# Side-chain replacements in a minibinder against a Streptomyces helix-turn-helix regulator

The starting design is a 68-residue minibinder with four helices and a short C-terminal loop, set against a helix-turn-helix transcriptional regulator from Streptomyces. Every structure and every effect on binding described here is predicted by computation, not measured.

Target sequence: MARIGLDDHEGICGVAAAISVIDGKWKTTLLWLLESGPHRPGELRRKVPRLSEKVLTQALREMEEDGIVHRETHDVVPLKTVYSLTEQGLALSRVLAPLSDWGHGHLDWLAEARRAAS

Starting design: SGQAEVIEELLRERLSPEAYREAAALYRKVQAATDPEERVSYALQTIAVVAEEDDQLAFQMTLLLLPF

Predicted structure:
Amino acid sequence: MARIGLDDHEGICGVAAAISVIDGKWKTTLLWLLESGPHRPGELRRKVPRLSEKVLTQALREMEEDGIVHRETHDVVPLKTVYSLTEQGLALSRVLAPLSDWGHGHLDWLAEARRAAS
Amino acid sequence: SGQAEVIEELLRERLSPEAYREAAALYRKVQAATDPEERVSYALQTIAVVAEEDDQLAFQMTLLLLPF
């Protein structure tokens, strides 16, 4: 899905803007993983099966451009790159909790409705 | 229980049969796990299988399976 341009944001729904930041491949999962603390790229790949280096790098770059991920490169040998959430990224992760809670409640409702219909 | 049935049906409806089999098996391990770290590991594996075919469902599963 194409990213929303931010140069002219008049009329953009705040919910749509928030979703656009995390609706790319793996971004919500990466947000969740990084909430627990800084990670090197290899650590993220080990935790998410099937996550290629190319897809990971692209997702992290986009999240950095959107201001929710911070990339730090240490001038040591070998070069060490670490990703973490910015203040904005942490805030975004926290607002997902009530959405997750709603989703769980929705599944309860749907399960009850399907049982009553059968 | 009832939530599990809904989630498995979503997986069946949205995924190819092969991906469904794999994701459902992993999801059942999420349900059975008593160790939180093990549960998260199986959840991430489930999400990974789903993400190969359906990004929207993978996003939904992330919100449902990971403890935010």

The binder's helix 1 lies along the target helix that carries Leu107, Ala111 and Arg114. Helices 2 and 3 approach the target loop at Pro49 and Arg50, and helix 3 also reaches target Lys25, Trp26 and Trp32. Helix 4 crosses from target Ile22, Thr28 and Thr29 to Ser100 and His104, and the binder's terminal loop rests against target Trp32, Leu96 and Ala97. Each mutant is made from, and compared with, the best design so far, called the baseline. All replacements are in the binder.

Mutant 1. Glutamate 52 to lysine changes a helix 3 residue that lies against target Arg50. Proline 67 to glycine changes a loop residue that rests on target Trp32 and hydrogen-bonds to it through the backbone. The pair is disfavored by the calculation, and the baseline stays. No reliable binding mode emerges. Lysine may be repelled by the arginine, and glycine may loosen the loop, but the two effects cannot be separated.

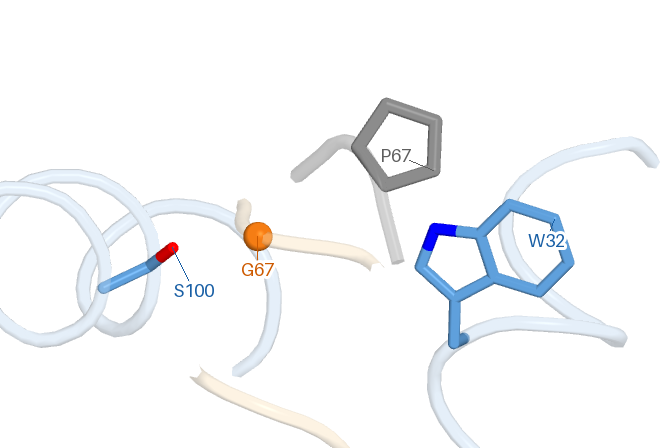
Proline 67 to glycine near target Trp32 and Ser100, with the mutant laid onto the baseline pose, the old side chain in gray, the new in orange and target residues in blue. Only one of the repeated predictions is pictured each time, with dashes for its possible hydrogen bonds; only those that persist from model to model count as bonds in the text.

Mutant 2. Phenylalanine 68 to leucine alters the binder's last residue, which sits against target Trp32, Leu96 and Ala97. Predicted affinity falls, and the replacement is dropped. The mutant cannot be placed on the target with confidence. Since leucine is also hydrophobic, this patch probably calls for the size or flat face of an aromatic ring.

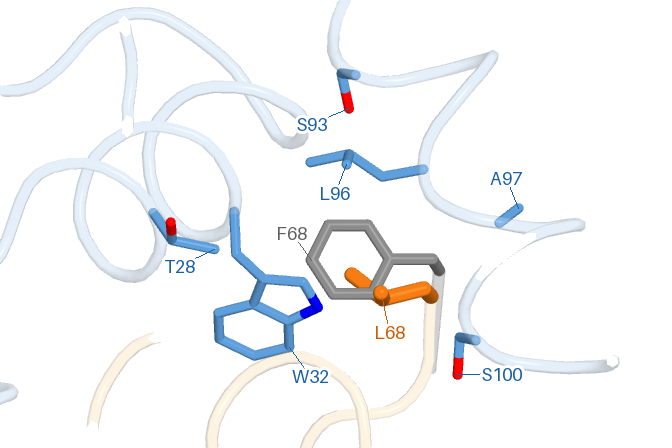
Phenylalanine 68 to leucine, with target Trp32, Leu96 and Ala97.

Mutant 3. Alanine 48 to valine changes a helix 3 contact with target Pro49 and Arg50. In helix 4, phenylalanine 59 to leucine changes a contact with target Ile22 and Thr28, and threonine 62 to isoleucine replaces a residue that touches target Thr28 and hydrogen-bonds to Thr29. Proline 67 to glycine, beside target Trp32, completes the set. This mutant is predicted to bind far worse and is discarded. Its pose is uncertain, and with so much of the interface altered, no single replacement can be blamed.

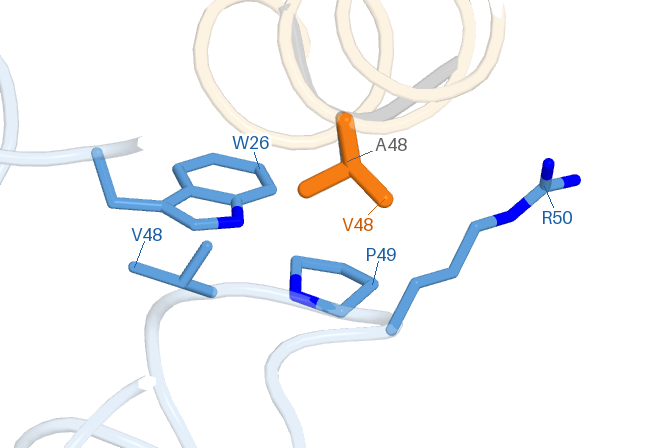
Alanine 48 to valine, laid onto the baseline pose, with target Trp26, Pro49 and Arg50.

Mutant 4. Glutamate 52 to aspartate shortens the acid beside target Arg50, and aspartate 55 to serine replaces a helix 4 residue that only grazes target Lys25. The combination is predicted to be neutral, so the baseline is kept. Binder Asp52 forms a salt bridge with Arg50, and Ser55 settles against Lys25. The new ion pair brings no net gain, perhaps because exposed charges are already well solvated by water.

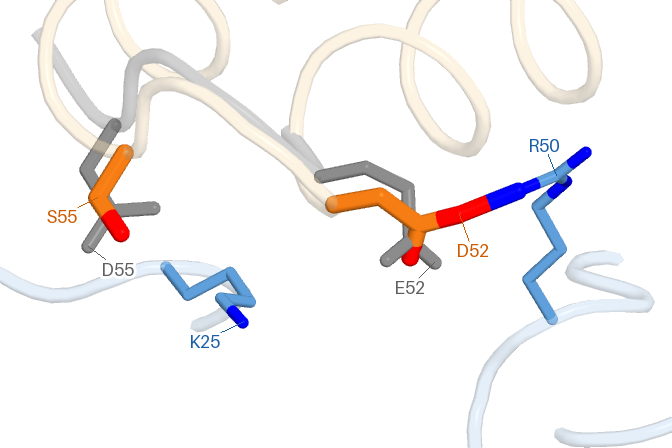
Glutamate 52 to aspartate and aspartate 55 to serine, with target Lys25 and Arg50.

Mutant 5. Threonine 62 to serine removes a methyl group from the helix 4 residue that touches target Thr28 and Thr29 and hydrogen-bonds to the latter. The replacement is favored by the calculation and enters the baseline. Binder Ser62 keeps the contact with Thr28 but loses that with Thr29, hydrogen bond included, so its contacts do not explain the gain. A smaller, unbranched side chain may let the helix seat more comfortably.

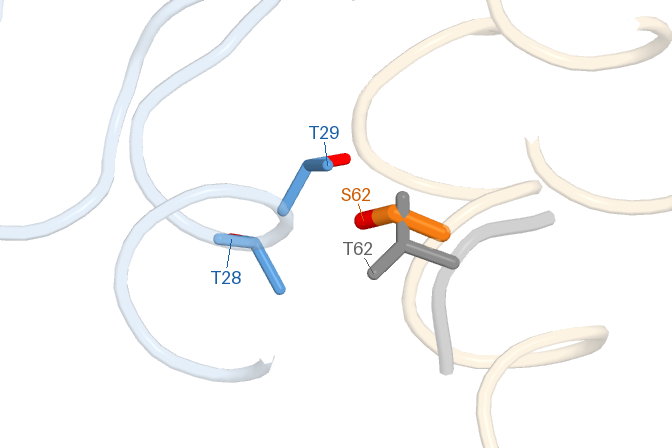
Threonine 62 to serine, with target Thr28 and Thr29.

Mutant 6. In helix 3, leucine 44 to methionine changes a contact with target Lys47, and glutamine 45 to glutamate changes a residue at the margin of target Pro49. In the loop, leucine 66 to phenylalanine affects a contact with target Thr29 and Trp32, and phenylalanine 68 to valine one with target Thr28, Trp32 and Leu96. Predicted affinity falls sharply, and none of these is retained. The calculation finds no dependable pose. Loss of the ring at binder position 68 is a plausible contributor, given mutant 2, although the other replacements may add to it.

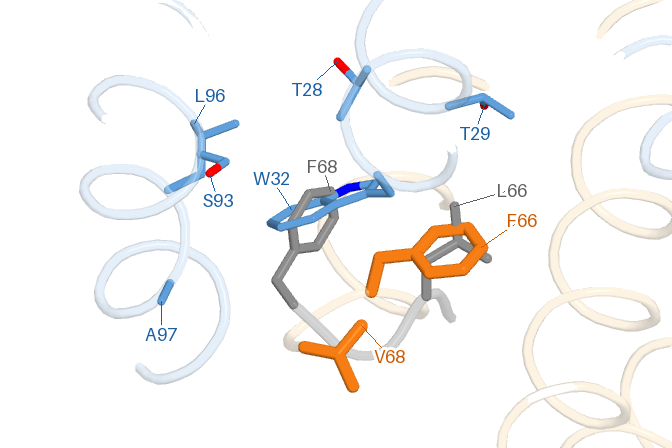
Phenylalanine 68 to valine and leucine 66 to phenylalanine, with target Thr28, Thr29, Trp32 and Leu96.

Mutant 7. Aspartate 55 to tyrosine replaces a residue that, in the current baseline, lies against target Lys25 and forms a salt bridge with it. The mutant underperforms in silico and is set aside. Binder Tyr55 touches target Gly24 and Lys25, and binder Ala48 gains a contact with target Trp26, but the salt bridge is gone. Because serine is tolerated here in mutant 4, the ring's bulk may matter as well as the lost charge.

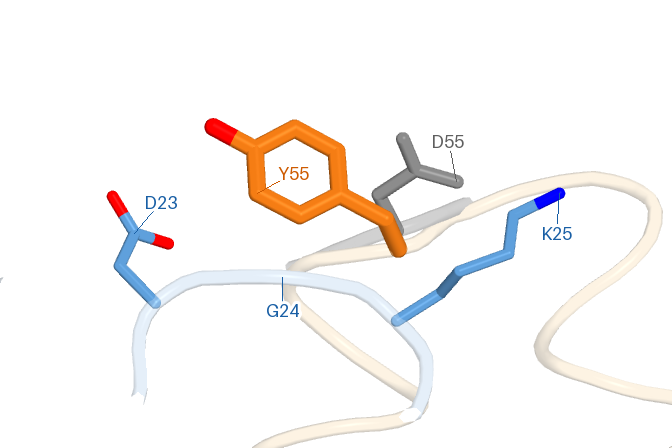
Aspartate 55 to tyrosine, with target Asp23, Gly24 and Lys25.

Mutant 8. Valine 6 to threonine puts a hydroxyl on a helix 1 residue that contacts target Leu107, Leu110 and Ala111. Phenylalanine 59 to tyrosine adds another to the ring that meets target Ile22 and Thr28. Together they are predicted to be strongly deleterious, and the baseline stands. No well-defined complex is obtained. Burying a hydroxyl without a hydrogen-bond partner is costly, which could apply at either site.

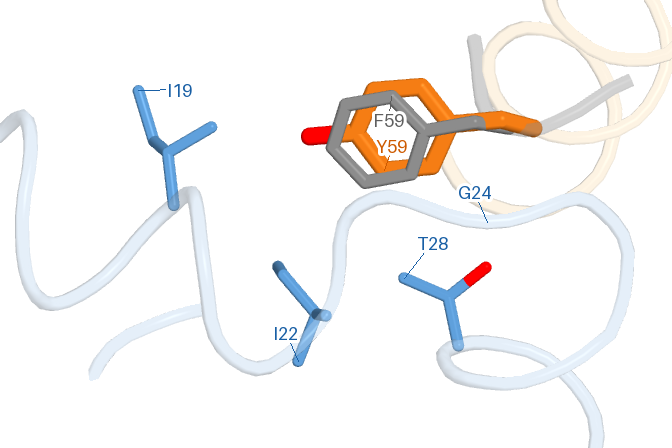
Phenylalanine 59 to tyrosine, with target Ile19, Ile22, Gly24 and Thr28.

Mutant 9. Glutamine 3 to glutamate changes a helix 1 residue that hydrogen-bonds to target His104 and Asp108 and touches Leu107. Leucine 26 to tyrosine lies in helix 2, with no lasting target contact. Alanine 58 to phenylalanine enlarges a helix 4 residue beside target Lys25, and serine 62 to threonine restores the original residue at target Thr28. The set is predicted to bind worse and is not kept. Binder Glu3 retains a hydrogen bond to His104 but brings its charge close to Asp108, Phe58 reaches target Trp26, Thr62 touches target Thr29 again, and Tyr26 stays off the interface. Binder Glu5 gains a salt bridge with target Arg115, while binder Ala51 and Asp55 lose their packing on Lys25. Undoing the gain of mutant 5 may account for part of the decline.

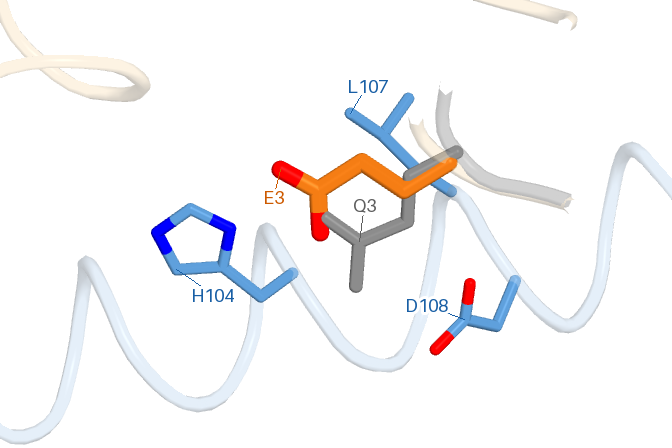
Glutamine 3 to glutamate, with target His104, Leu107 and Asp108.

Mutant 10. Glutamine 3 to glutamate, at target His104, Leu107 and Asp108, is now paired with leucine 63 to isoleucine. Binder Leu63, in helix 4, touches target Thr28 and Leu96 and makes a backbone hydrogen bond to Ser100. Predicted affinity rises substantially, and both replacements join the baseline. Binder Ile63 keeps that bond and now leans on Ser100 itself, while binder Leu64 gains packing against target Gly103 and His104. Glu3 sits as in mutant 9, and the salt bridge from binder Glu5 to target Arg115 reappears. A closer fit at the end of helix 4 is a reasonable explanation, but neither replacement is tested alone.

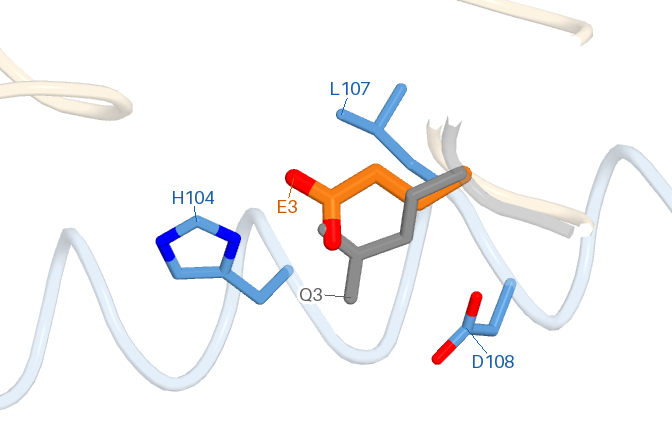
Glutamine 3 to glutamate, with the neighboring target residues His104, Leu107 and Asp108.

Mutant 11. Glutamate 37 to aspartate shortens a helix 3 residue that has no persistent contact with the target. Predicted affinity is essentially unchanged, and the baseline keeps glutamate. Binder Asp37 is also clear of the target, so a swap that preserves charge probably has little to act on.

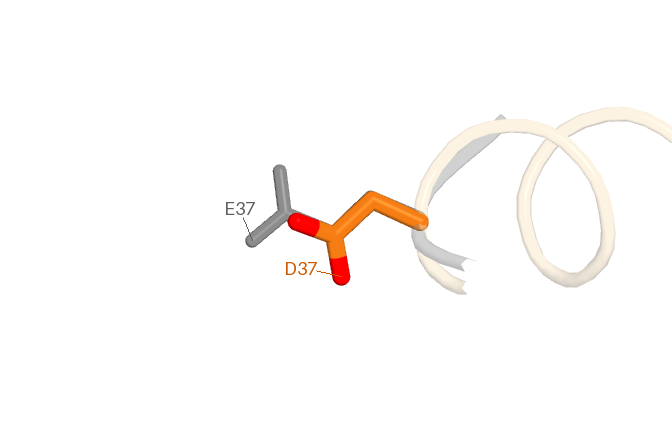
Glutamate 37 to aspartate, with no target residue near enough to be drawn.

Mutant 12. Valine 6 to isoleucine enlarges the residue against target Leu107 and Ala111, and alanine 24 to valine changes a helix 2 position off the interface. Valine 40 to alanine trims a helix 3 contact with target Trp32, and alanine 58 to methionine lengthens the residue beside target Lys25. The mutant outperforms in silico and becomes the baseline. Binder Ile6 now meets target Leu110, Ala111 and Arg114, Met58 spans target Lys25 and Trp26, Ala40 still touches Trp32, and Val24 makes no steady contact. Elsewhere, binder Ser62 hydrogen-bonds to target Thr29, Phe59 reaches target Asp23 and Phe68 reaches target Leu31, although Ala51 loses its packing on Lys25. Broader nonpolar coverage may underlie the gain, which belongs to the set as a whole.

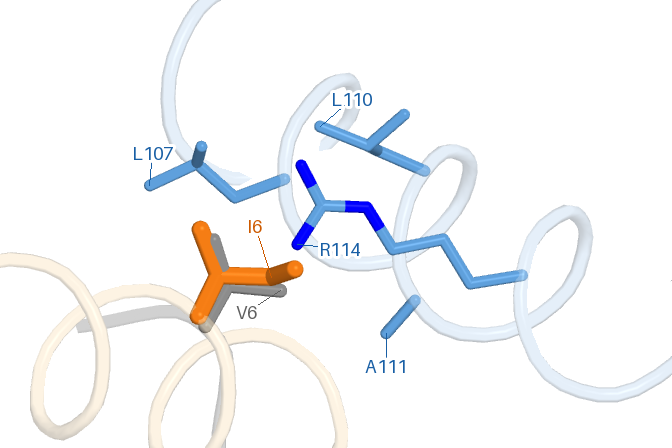
Valine 6 to isoleucine, with target Leu107, Leu110, Ala111 and Arg114.

Mutant 13. Phenylalanine 59 to arginine replaces the ring that lies against target Ile22, Asp23 and Thr28. The calculation shows no clear preference, and phenylalanine stays. Binder Arg59 hydrogen-bonds to the backbone of Asp23 and lies along Asp23 and target Lys25, while binder Phe68 loses touch with target Leu31. The polar interaction appears to offset the lost packing, so a ring is not essential at position 59.

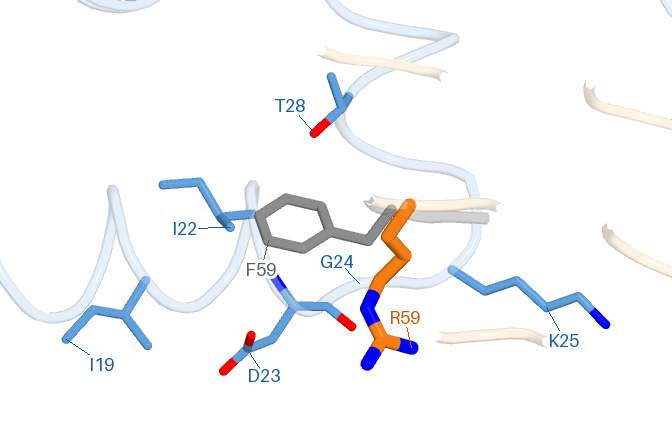
Phenylalanine 59 to arginine, with target Ile22, Asp23, Lys25 and Thr28.

Mutant 14. Leucine 66 to isoleucine changes the branching of a loop residue against target Thr29 and Trp32. Proline 67 to lysine replaces the ring that rests on Trp32. The pair is strongly disfavored by the calculation and is not carried forward. Binder Ile66 keeps both contacts, but Lys67 retains only the backbone hydrogen bond. Binder Ser62 loses its contacts with target Thr28 and Thr29, and Asp55 its packing on target Lys25, while Ile47 gains target Trp26. Proline probably both covers the tryptophan and stiffens the loop, though the isoleucine may share responsibility.

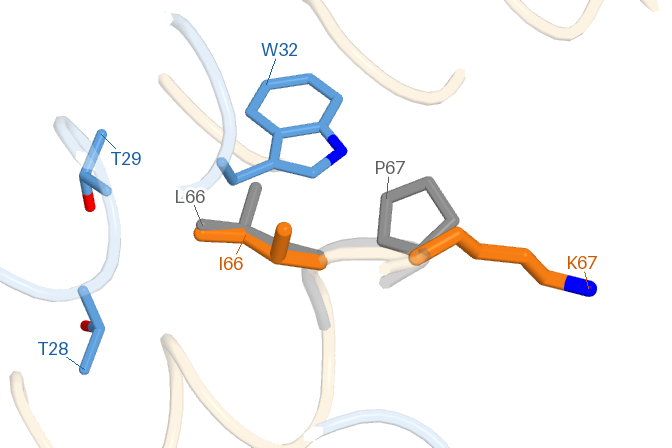
Leucine 66 to isoleucine and proline 67 to lysine, with target Thr28, Thr29 and Trp32.

Mutant 15. Leucine 11 to phenylalanine in helix 1 accompanies glutamate 37 to aspartate, and neither original residue has a stable target contact. The mutant is predicted to bind about as well as the baseline, which is retained. Both new side chains remain off the interface. Binder Ile47 picks up a contact with target Trp26, to no evident effect.

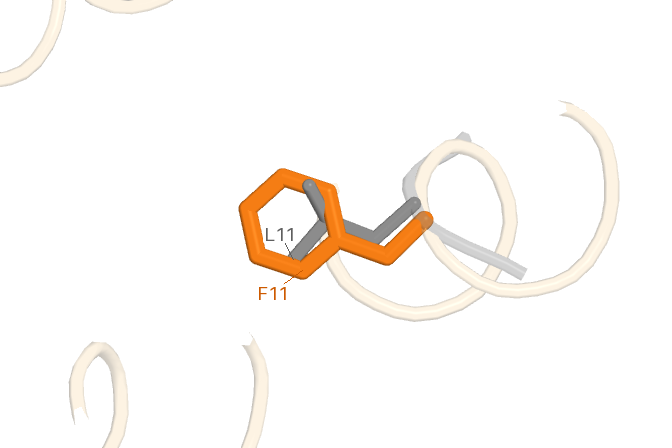
Leucine 11 to phenylalanine, with no target residue within drawing range.

Mutant 16. Glutamate 3 to aspartate shortens a side chain that hydrogen-bonds to target His104, lies against His104 and Leu107, and sits near the like charge of Asp108. The replacement is predicted to be deleterious, so glutamate remains. Binder Asp3 keeps the hydrogen bonds and the Leu107 contact, but packs against Asp108 instead of His104. The shorter chain probably covers the histidine less well and has less freedom to avoid the neighboring acid.

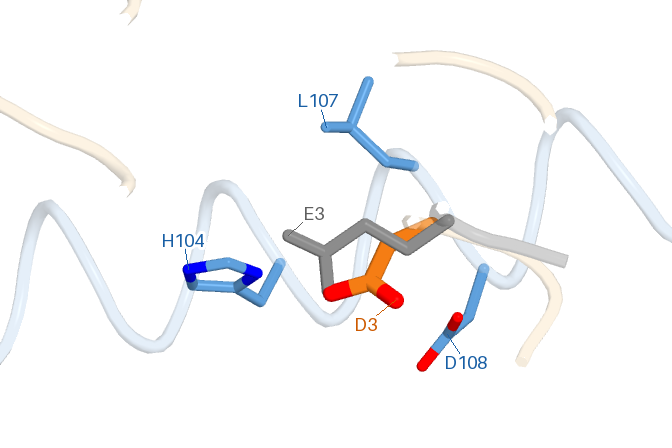
Glutamate 3 to aspartate, with target His104, Leu107 and Asp108.

Mutant 17. Aspartate 55 to tyrosine changes the salt-bridge partner of target Lys25, and phenylalanine 59 to lysine changes the ring on target Ile22, Asp23 and Thr28. Predicted affinity falls, leaving the baseline in place. Binder Tyr55 touches and hydrogen-bonds to Lys25, and Lys59 forms a salt bridge with Asp23 and a hydrogen bond to its backbone. However, the ring's packing is lost, as are the contact of binder Ile6 with target Arg114 and the bond from binder Ser62 to target Thr29. Tyr55 alone lowers predicted affinity in mutant 7, so the lysine need not be the cause.

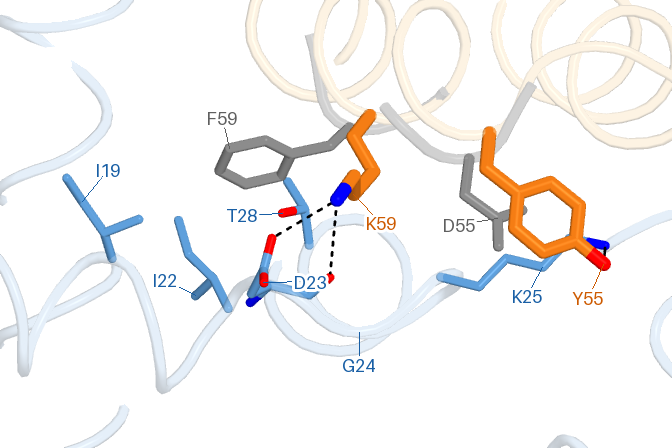
Phenylalanine 59 to lysine and aspartate 55 to tyrosine, with target Ile22, Asp23, Lys25 and Thr28.

Mutant 18. Glutamate 37 to aspartate is made alone on the current baseline, where this residue still lacks a regular target contact. It is predicted to be neutral and is not adopted. Binder Asp37 stays away from the target, and the contact between binder Ile47 and target Trp26 recurs, again without apparent benefit.

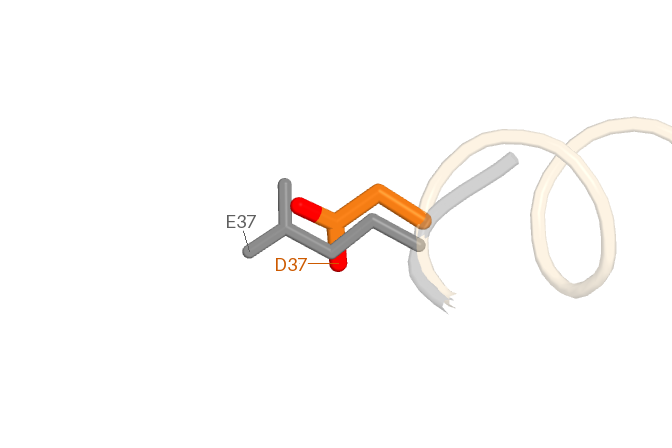
Glutamate 37 to aspartate, at a site too far from the target for any of its residues to be drawn.

Mutant 19. Valine 49 to glutamate changes a helix 3 residue that just brushes target Arg50, and isoleucine 63 to glutamate changes the residue against target Ser100. Leucine 66 to methionine alters a contact with target Thr29 and Trp32, and phenylalanine 68 to leucine alters one with target Thr28, Leu31, Trp32, Leu96 and Ala97. The mutant underperforms by a wide margin in silico and is rejected. Its position on the target is unresolved. Leu68 is already disfavored alone, and a charge at the largely nonpolar site around binder position 63 may compound the loss.

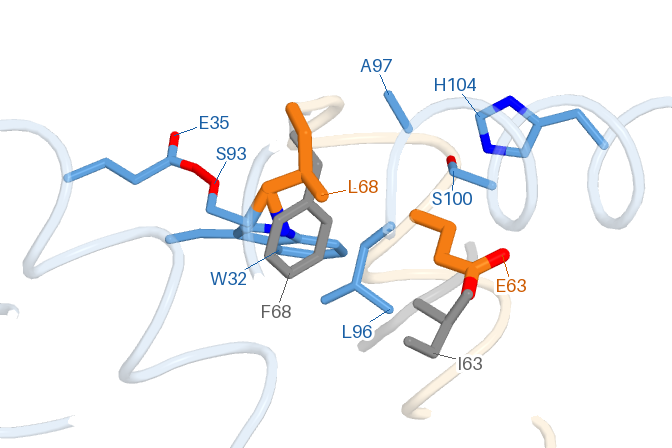
Phenylalanine 68 to leucine and isoleucine 63 to glutamate, with target Trp32, Leu96, Ala97 and Ser100.

The best design overall is mutant 12, which is predicted to bind far better than the starting design and has a confidently modelled interface. It differs from the start at Glu3, Ile6, Val24, Ala40, Met58, Ser62 and Ile63.

Final design: SGEAEIIEELLRERLSPEAYREAVALYRKVQAATDPEERASYALQTIAVVAEEDDQLMFQMSILLLPF

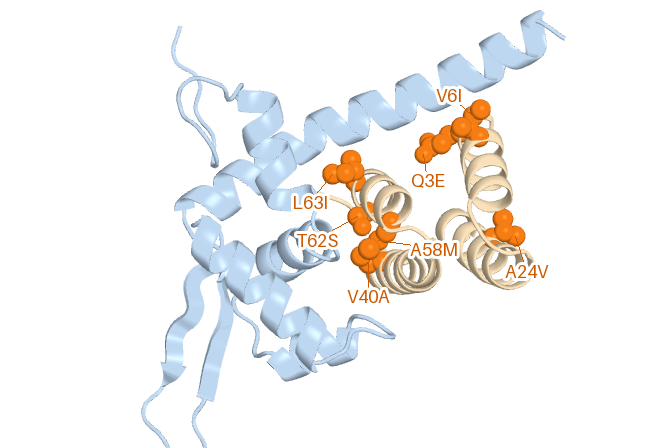
The final complex, with the target in pale blue, the binder in pale orange and the side chains that differ from the start as orange spheres.

For this target, the predictions favor a binder that covers Trp32 and the adjoining Leu96 and Ala97 with a compact hydrophobic loop. Binder Leu66, Pro67 and Phe68 do this, and every mutant that alters them is disfavored, although only the preference for phenylalanine over leucine at position 68 is shown in isolation. In helix 4, the calculation prefers small serine to threonine at position 62, facing target Thr28 and Thr29. The favored combinations also place isoleucine at position 63 against target Ser100, methionine at position 58 across target Lys25 and Trp26, and isoleucine at position 6 against target Leu110 and Ala111.

At the polar edges, the predictions favor glutamate over aspartate at binder position 3, beside target His104, and aspartate over tyrosine at position 55, beside target Lys25. Position 59 accepts phenylalanine or arginine, acidic residues at position 52 suit target Arg50, and the changes made off the interface at positions 11 and 37 matter little. The calculations argue against shrinking Phe68 or removing Pro67 and, less directly, against adding hydroxyls or charges within the nonpolar patches. An extra salt bridge or hydrogen bond does not by itself ensure higher predicted affinity.